Student: The target is small ubiquitin-related modifier from Mesangiospermae, with the sequence: MHCELDRNGNEVFFRIKRSTQLKKLMNAYCDRQSMELNSVAFLFDGRRLRAEQTPDELEMEEGDEIDAMLHQTGGGIGF

The starting minibinder is: SRERAKAALIAEMERRLQPKDPAVPPAYINLEYLRVPDPNDDDIYILFPKGDRPITDADRAAARALLDRLDAIDQ

Folding the sequences together gives this model.
């Protein structure tokens, strides 16, 4: 199934099997965008996703959209 | 051989996303792909917008066409 992931109007198109846990998508997205997984909230239908959920469990359909909201804490992490 | 068929498709689709390919509708090169391999399941493909170029409806259609063709190879 094909869906979109939207962050601040920046769309990413993804292909995932309905039985695949969304953690693989979430991890890959964060790694590619150089973000930490715990700094991003992923929302579907206004509800926060858990990494163990699947598109089947969420009843996602073709063309549905996941929102990615960045929870950036300011300040650098020192060494 | 599925891996080789996928690689050939991706190379063809990257060529087709270039405006110079007359055999493909002009899909703008706003997209790059990331393949997330899964040893136990089908791979996840993610199509990212490139740089500062805005995403258009033609880009969305090109992304969907690429993903549909990947589905056909995996079946």
């Amino acid at each position: 199934m094909h869906c979109e992931l939207d962050r601040n109007g920046n769309e990413v198109f993804f292909r995932i099997k309905r039985s695949t846990q969304l953690k693989k998508l979430m991890n890959a997205y964060c790694d590619r965008q150089s973000m930490e997984l715990n700094s991003v909230a992923f929302l579907f239908d206004g509800r926060r996703l858990r990494a163990e959920q699947t598109p089947d469990e969420l009843e996602m359909e073709e063309g549905d959209e996941i929102d990615a909201m960045l929870h950036q804490t300011g300040g650098g992490i020192g060494f | 051989s599925r891996e080789r068929a996928k690689a050939a498709l991706i190379a063809e689709m990257e060529r087709r996303l270039q405006p110079k390919d007359p055999a493909v509708p002009p899909a703008y090169i706003n997209l790059e792909y990331l393949r997330v391999p899964d040893p136990n399941d089908d791979d996840i493909y993610i199509l990212f917008p490139k740089g500062d170029r805005p995403i258009t409806d033609a880009d969305r259609a090109a992304a969907r066409a690429l993903l549909d063709r990947l589905d056909a190879i995996d079946q």

Tutor: All structures and binding outcomes here are computational, predicted from modelled interfaces rather than measured.

Student: What do the binder loop mutations D42->S and D43->E do in the first round?

Tutor: The variant scores about level with the start, which remains our template, the best design so far. S42 rests against the target's T20 and binder I44 gains contact with target L25, but E43 lacks the backbone hydrogen bond that D43 makes to target R15. The gains and loss may offset each other.

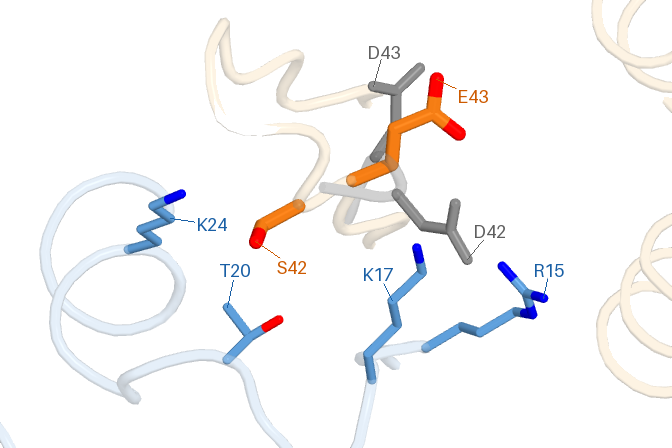
Binder mutations D42->S and D43->E, with old side chains gray, new ones orange and target residues R15, K17, T20 and K24 blue. Dashes in these pictures mark polar contacts in a single prediction; the text follows the consensus of the predictions, so the two can differ.

Student: What about F48->Q in the binder's second strand, with L70->E in its second helix?

Tutor: The pair is predicted to bind worse. In the template, F48 lies against the target's V12, R32 and Q33, and L70 against its R15. The variant cannot be placed reliably on the target. Losing nonpolar surface is a plausible cause, though neither mutation can be blamed alone.

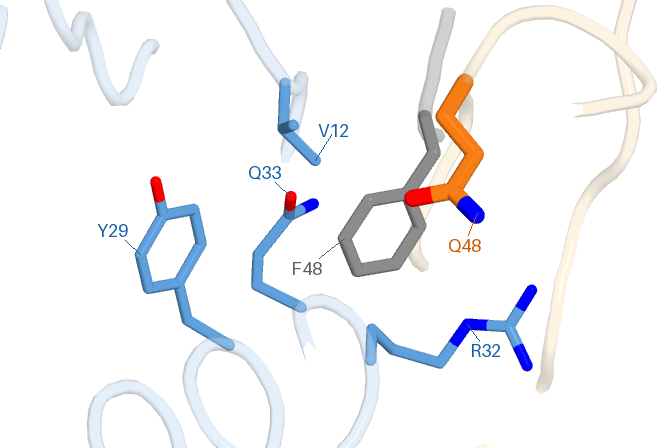
Binder mutation F48->Q with target V12, Y29, R32 and Q33.

Student: And I55->L in a loop, together with A63->L in the second helix?

Tutor: This scores far above the template and replaces it. Where I55 only grazes the target's E11 and F13, L55 settles against both, and L63 offers F13 a larger side chain than alanine does. Binder I44 also gains target T20 and L25, and binder D42 a backbone hydrogen bond to K24, while binder I46 loses V12. Fuller burial of the F13 ring probably helps, but the credit belongs to the pair.

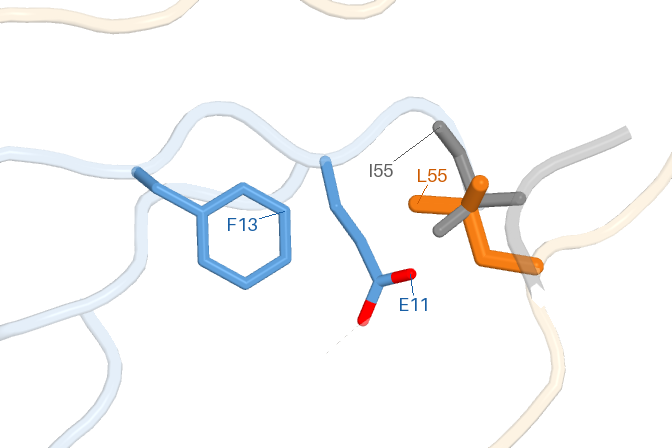
Binder mutation I55->L with target E11 and F13.

Student: With both leucines carried forward, what does L55->G do?

Tutor: The modelled interaction gets weaker. Glycine has no side chain to cover the target's F13 and hardly reaches its E11, and it may also loosen the loop. This suggests that bulk is useful here, without showing which leucine drives the earlier gain.

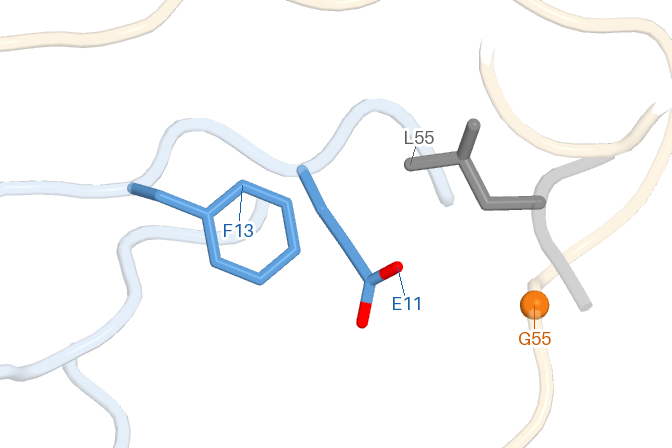
Binder mutation L55->G beside target E11 and F13.

Student: How does I44->T, in the second strand, fare?

Tutor: It is strongly disfavored by the calculation. I44 nestles among the target's I16, T20, K24 and L25, where a strand and a helix meet, and with threonine no dependable bound arrangement emerges. Both side chains are branched, so the likely trouble is a smaller, more polar residue in a largely hydrophobic site.

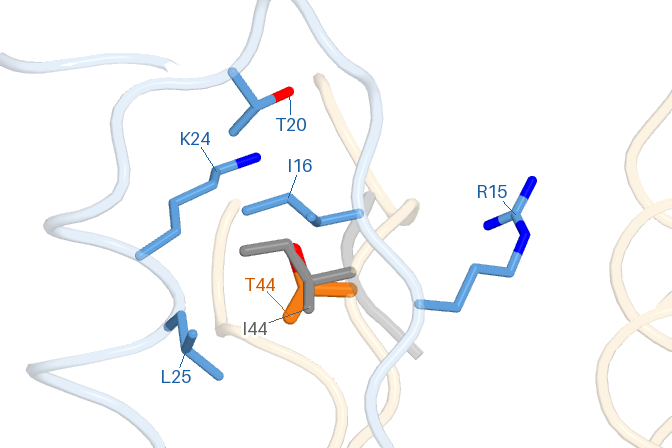
Binder mutation I44->T with target R15, I16, T20, K24 and L25.

Student: What happens when D38->R reverses a charge in a binder loop?

Tutor: The variant is far less likely to bind, by the model. D38 lies against the target's K24 and forms a salt bridge with it, whereas R38 finds no lasting partner. The binder shifts, and its E32, D42 and I44 lose contacts, although its F48 gains target Y29. An attraction to the lysine has presumably become a repulsion.

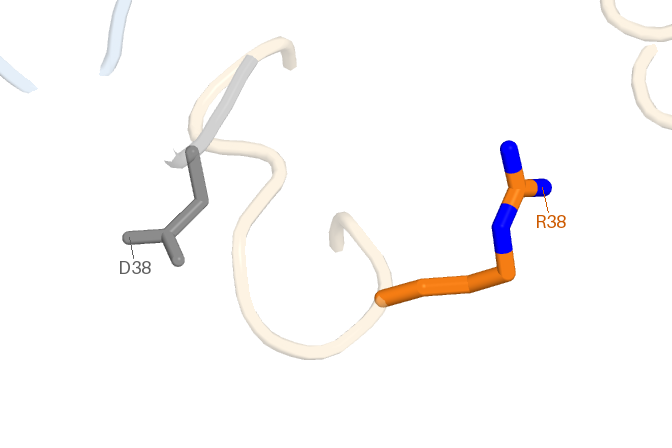
Binder mutation D38->R, with the old binder overlaid on the new pose.

Student: And L47->M, in the second strand?

Tutor: It scores below the template. Either residue makes the same backbone-to-backbone hydrogen bond with the target's F13, pairing the strands of the two proteins, so the contacts do not explain the drop.

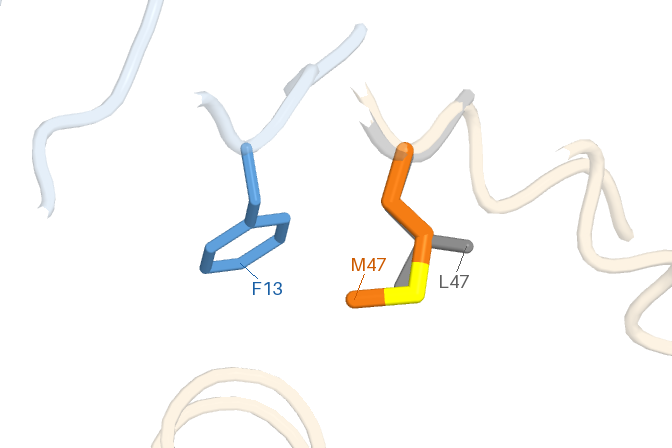
Binder mutation L47->M beside target F13.

Student: What does D42->S do on its own?

Tutor: Predicted binding is about unchanged, so D42 stays. In this template it makes a salt bridge with the target's K17 and a backbone hydrogen bond to its K24, while serine merely brushes K17. Those bonds appear dispensable, perhaps because water readily replaces them.

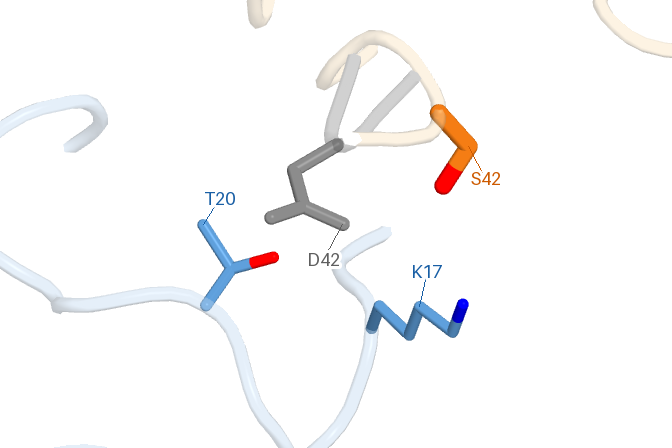
Binder mutation D42->S with target K17 and T20.

Student: And next door, D43->P?

Tutor: The calculation has no real preference, and the template stands. D43 now only skims the target's R15, and proline skims its R15 and K24. With so little contact, this loop position seems tolerant of different side chains.

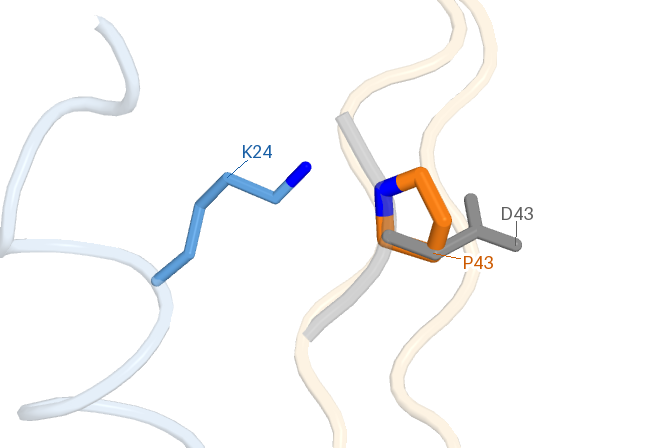
Binder mutation D43->P near target K24.

Student: What comes of R60->L in the second helix?

Tutor: It is predicted to bind much worse. R60 both leans on the target's F13 and forms a salt bridge with its E11. Leucine keeps only the ring contact, and binder I46 also loses target F14. The position seems to need a positive tip as well as a hydrocarbon stem.

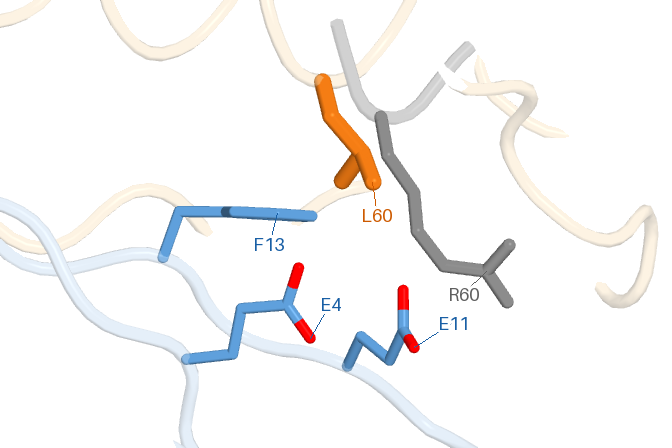
Binder mutation R60->L with target E4, E11 and F13.

Student: How about K50->T, in the second strand?

Tutor: It scores about the same and is not kept. Neither lysine nor threonine holds a consistent contact with the target, which fits the lack of effect.

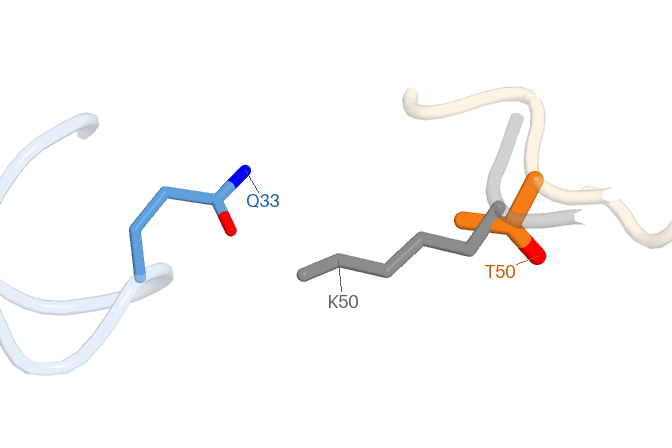
Binder mutation K50->T with target Q33.

Student: The next round puts L67->D in the second helix. What follows?

Tutor: The calculation disfavors it. L67 covers the target's H2, F13 and F14, while aspartate turns to its R15 and makes a salt bridge. Binder L55 loses its hold on F13 too. The new charge pair apparently cannot repay the surface that a short side chain leaves uncovered.

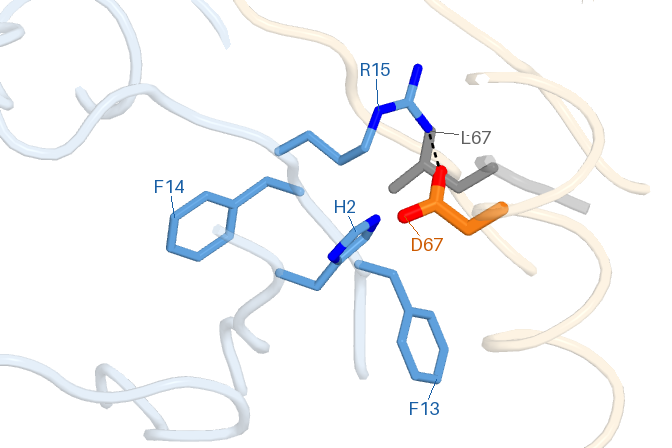
Binder mutation L67->D with target H2, F13, F14 and R15.

Student: What about two tyrosines in the second strand, P49->Y and K50->Y?

Tutor: The modelled interaction is about as strong as before, so neither is carried forward. P49 touches the target's F13. Y49, which unlike proline has a backbone NH, instead makes a backbone-to-backbone hydrogen bond with target E11, and Y50 hydrogen-bonds to target Q33. The added bonds may just balance the lost ring contact.

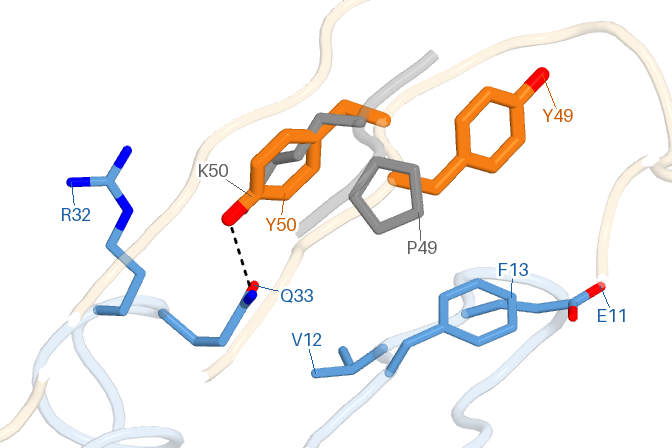
Binder mutations P49->Y and K50->Y with target E11, V12, F13, R32 and Q33.

Student: And I46->V in that strand, combined with L55->M in the loop?

Tutor: Together they score far below the template. I46 reaches both F14 on the target's strand and L25 on its helix, but the shorter valine reaches only F14. M55 keeps target F13 and loses E11. Both replacements are hydrophobic, so shape probably matters, though their effects cannot be separated.

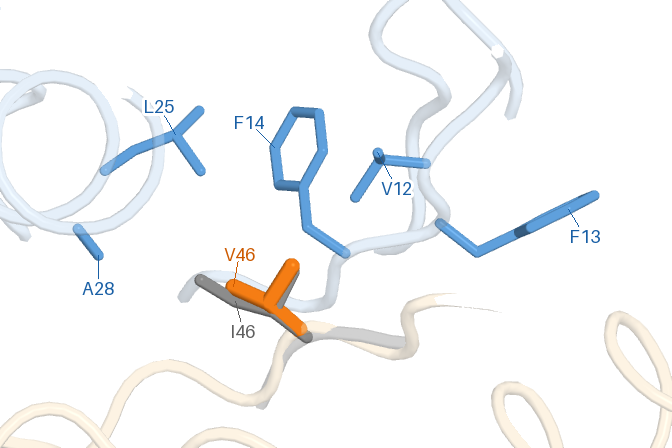
Binder mutation I46->V with target V12, F13, F14, L25 and A28.

Student: Returning to the second helix, what does L67->R do?

Tutor: It is about as likely to bind, by the model, and leucine stays. Arginine still lies along the target's H2 and F13, and trades the F14 contact for a hydrogen bond to the backbone of target C3. Binder L55 loses F13, and binder D68 its hydrogen bond to H2. Unlike aspartate, arginine has a long stem that can plausibly stand in for leucine.

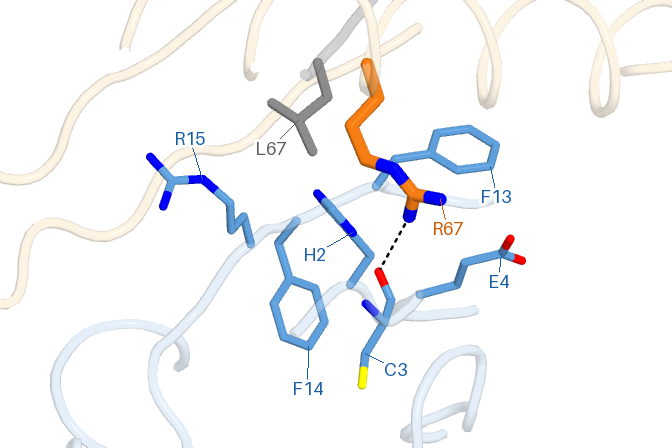
Binder mutation L67->R with target H2, C3, E4, F13, F14 and R15.

Student: One turn further along, what about D71->A?

Tutor: It is favored by the calculation and becomes the template. Alanine still touches the target's R15 but gives up aspartate's salt bridge to it. Binder D42 also loses its bond to target K24, and binder I44 its contact with L25, so the contacts do not account for the gain. Alanine's greater preference for helices is one possible reason.

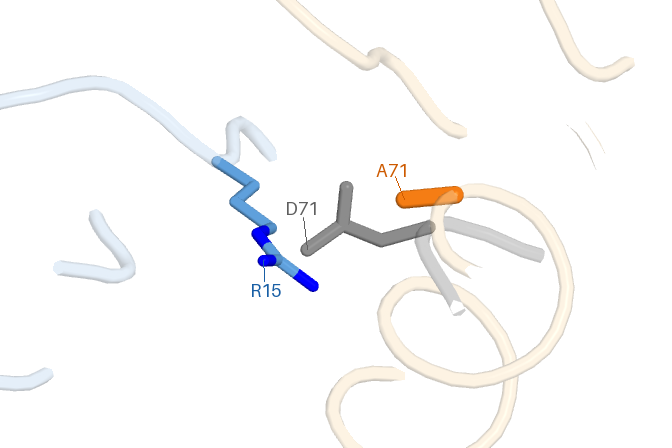
Binder mutation D71->A beside target R15.

Student: With A71 in place, how does the loop mutation P19->V fare?

Tutor: It is predicted to bind better and is kept. Neither residue makes a persistent contact with the target, although binder I44 regains target L25. The effect may be indirect, through the binder's own fold, but the cause is unclear.

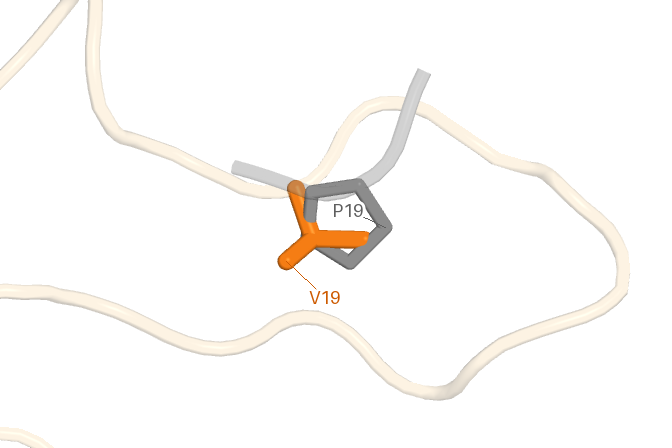
Close-up of binder mutation P19->V.

Student: Which design comes out best overall?

Tutor: That template, carrying P19->V, I55->L, A63->L and D71->A. It scores far above the start, and its interface is predicted with confidence.

Its sequence is: SRERAKAALIAEMERRLQVKDPAVPPAYINLEYLRVPDPNDDDIYILFPKGDRPLTDADRAALRALLDRLAAIDQ

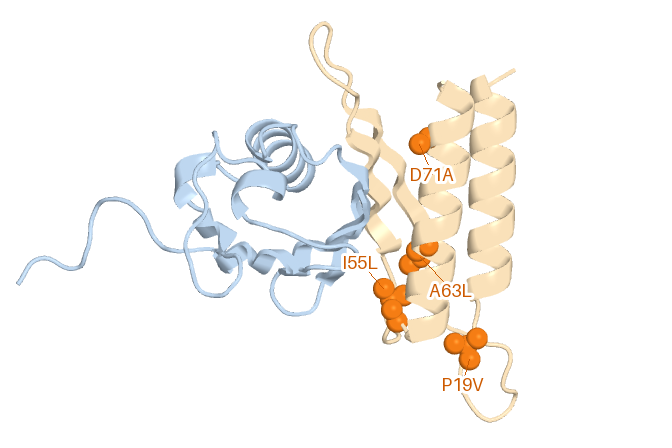
The whole final complex, with the target pale blue, the binder pale orange and side chains that differ from the start as orange spheres.

Student: So what does this target want from a binder?

Tutor: The predictions favor a strand that pairs with the target's own, through backbone bonds from binder Y45 and L47 to target R15 and F13. That strand carries substantial hydrophobic side chains between the target's strand and helix: I44 against target I16 and L25, I46 against F14, and F48 against V12 and R32. They also favor surrounding the target's F13 with binder L55, L63, the stem of R60 and a side chain at 67 with enough reach, either leucine or arginine.

The charges with the clearest support are a negative one at binder 38, facing target K24, and a positive one at binder 60, facing target E11. Elsewhere on the binder, alanine is preferred to aspartate at 71, valine to proline at 19 and leucine to methionine at 47, while 42, 43, 49 and 50 tolerate the changes tried.

The predictions argue against shrinking the hydrophobic anchors, putting short polar residues in their place, or breaking the charge pairs at binder 38 and 60. They also caution against assuming that every added salt bridge helps, especially one that costs nonpolar contact around the target's F13.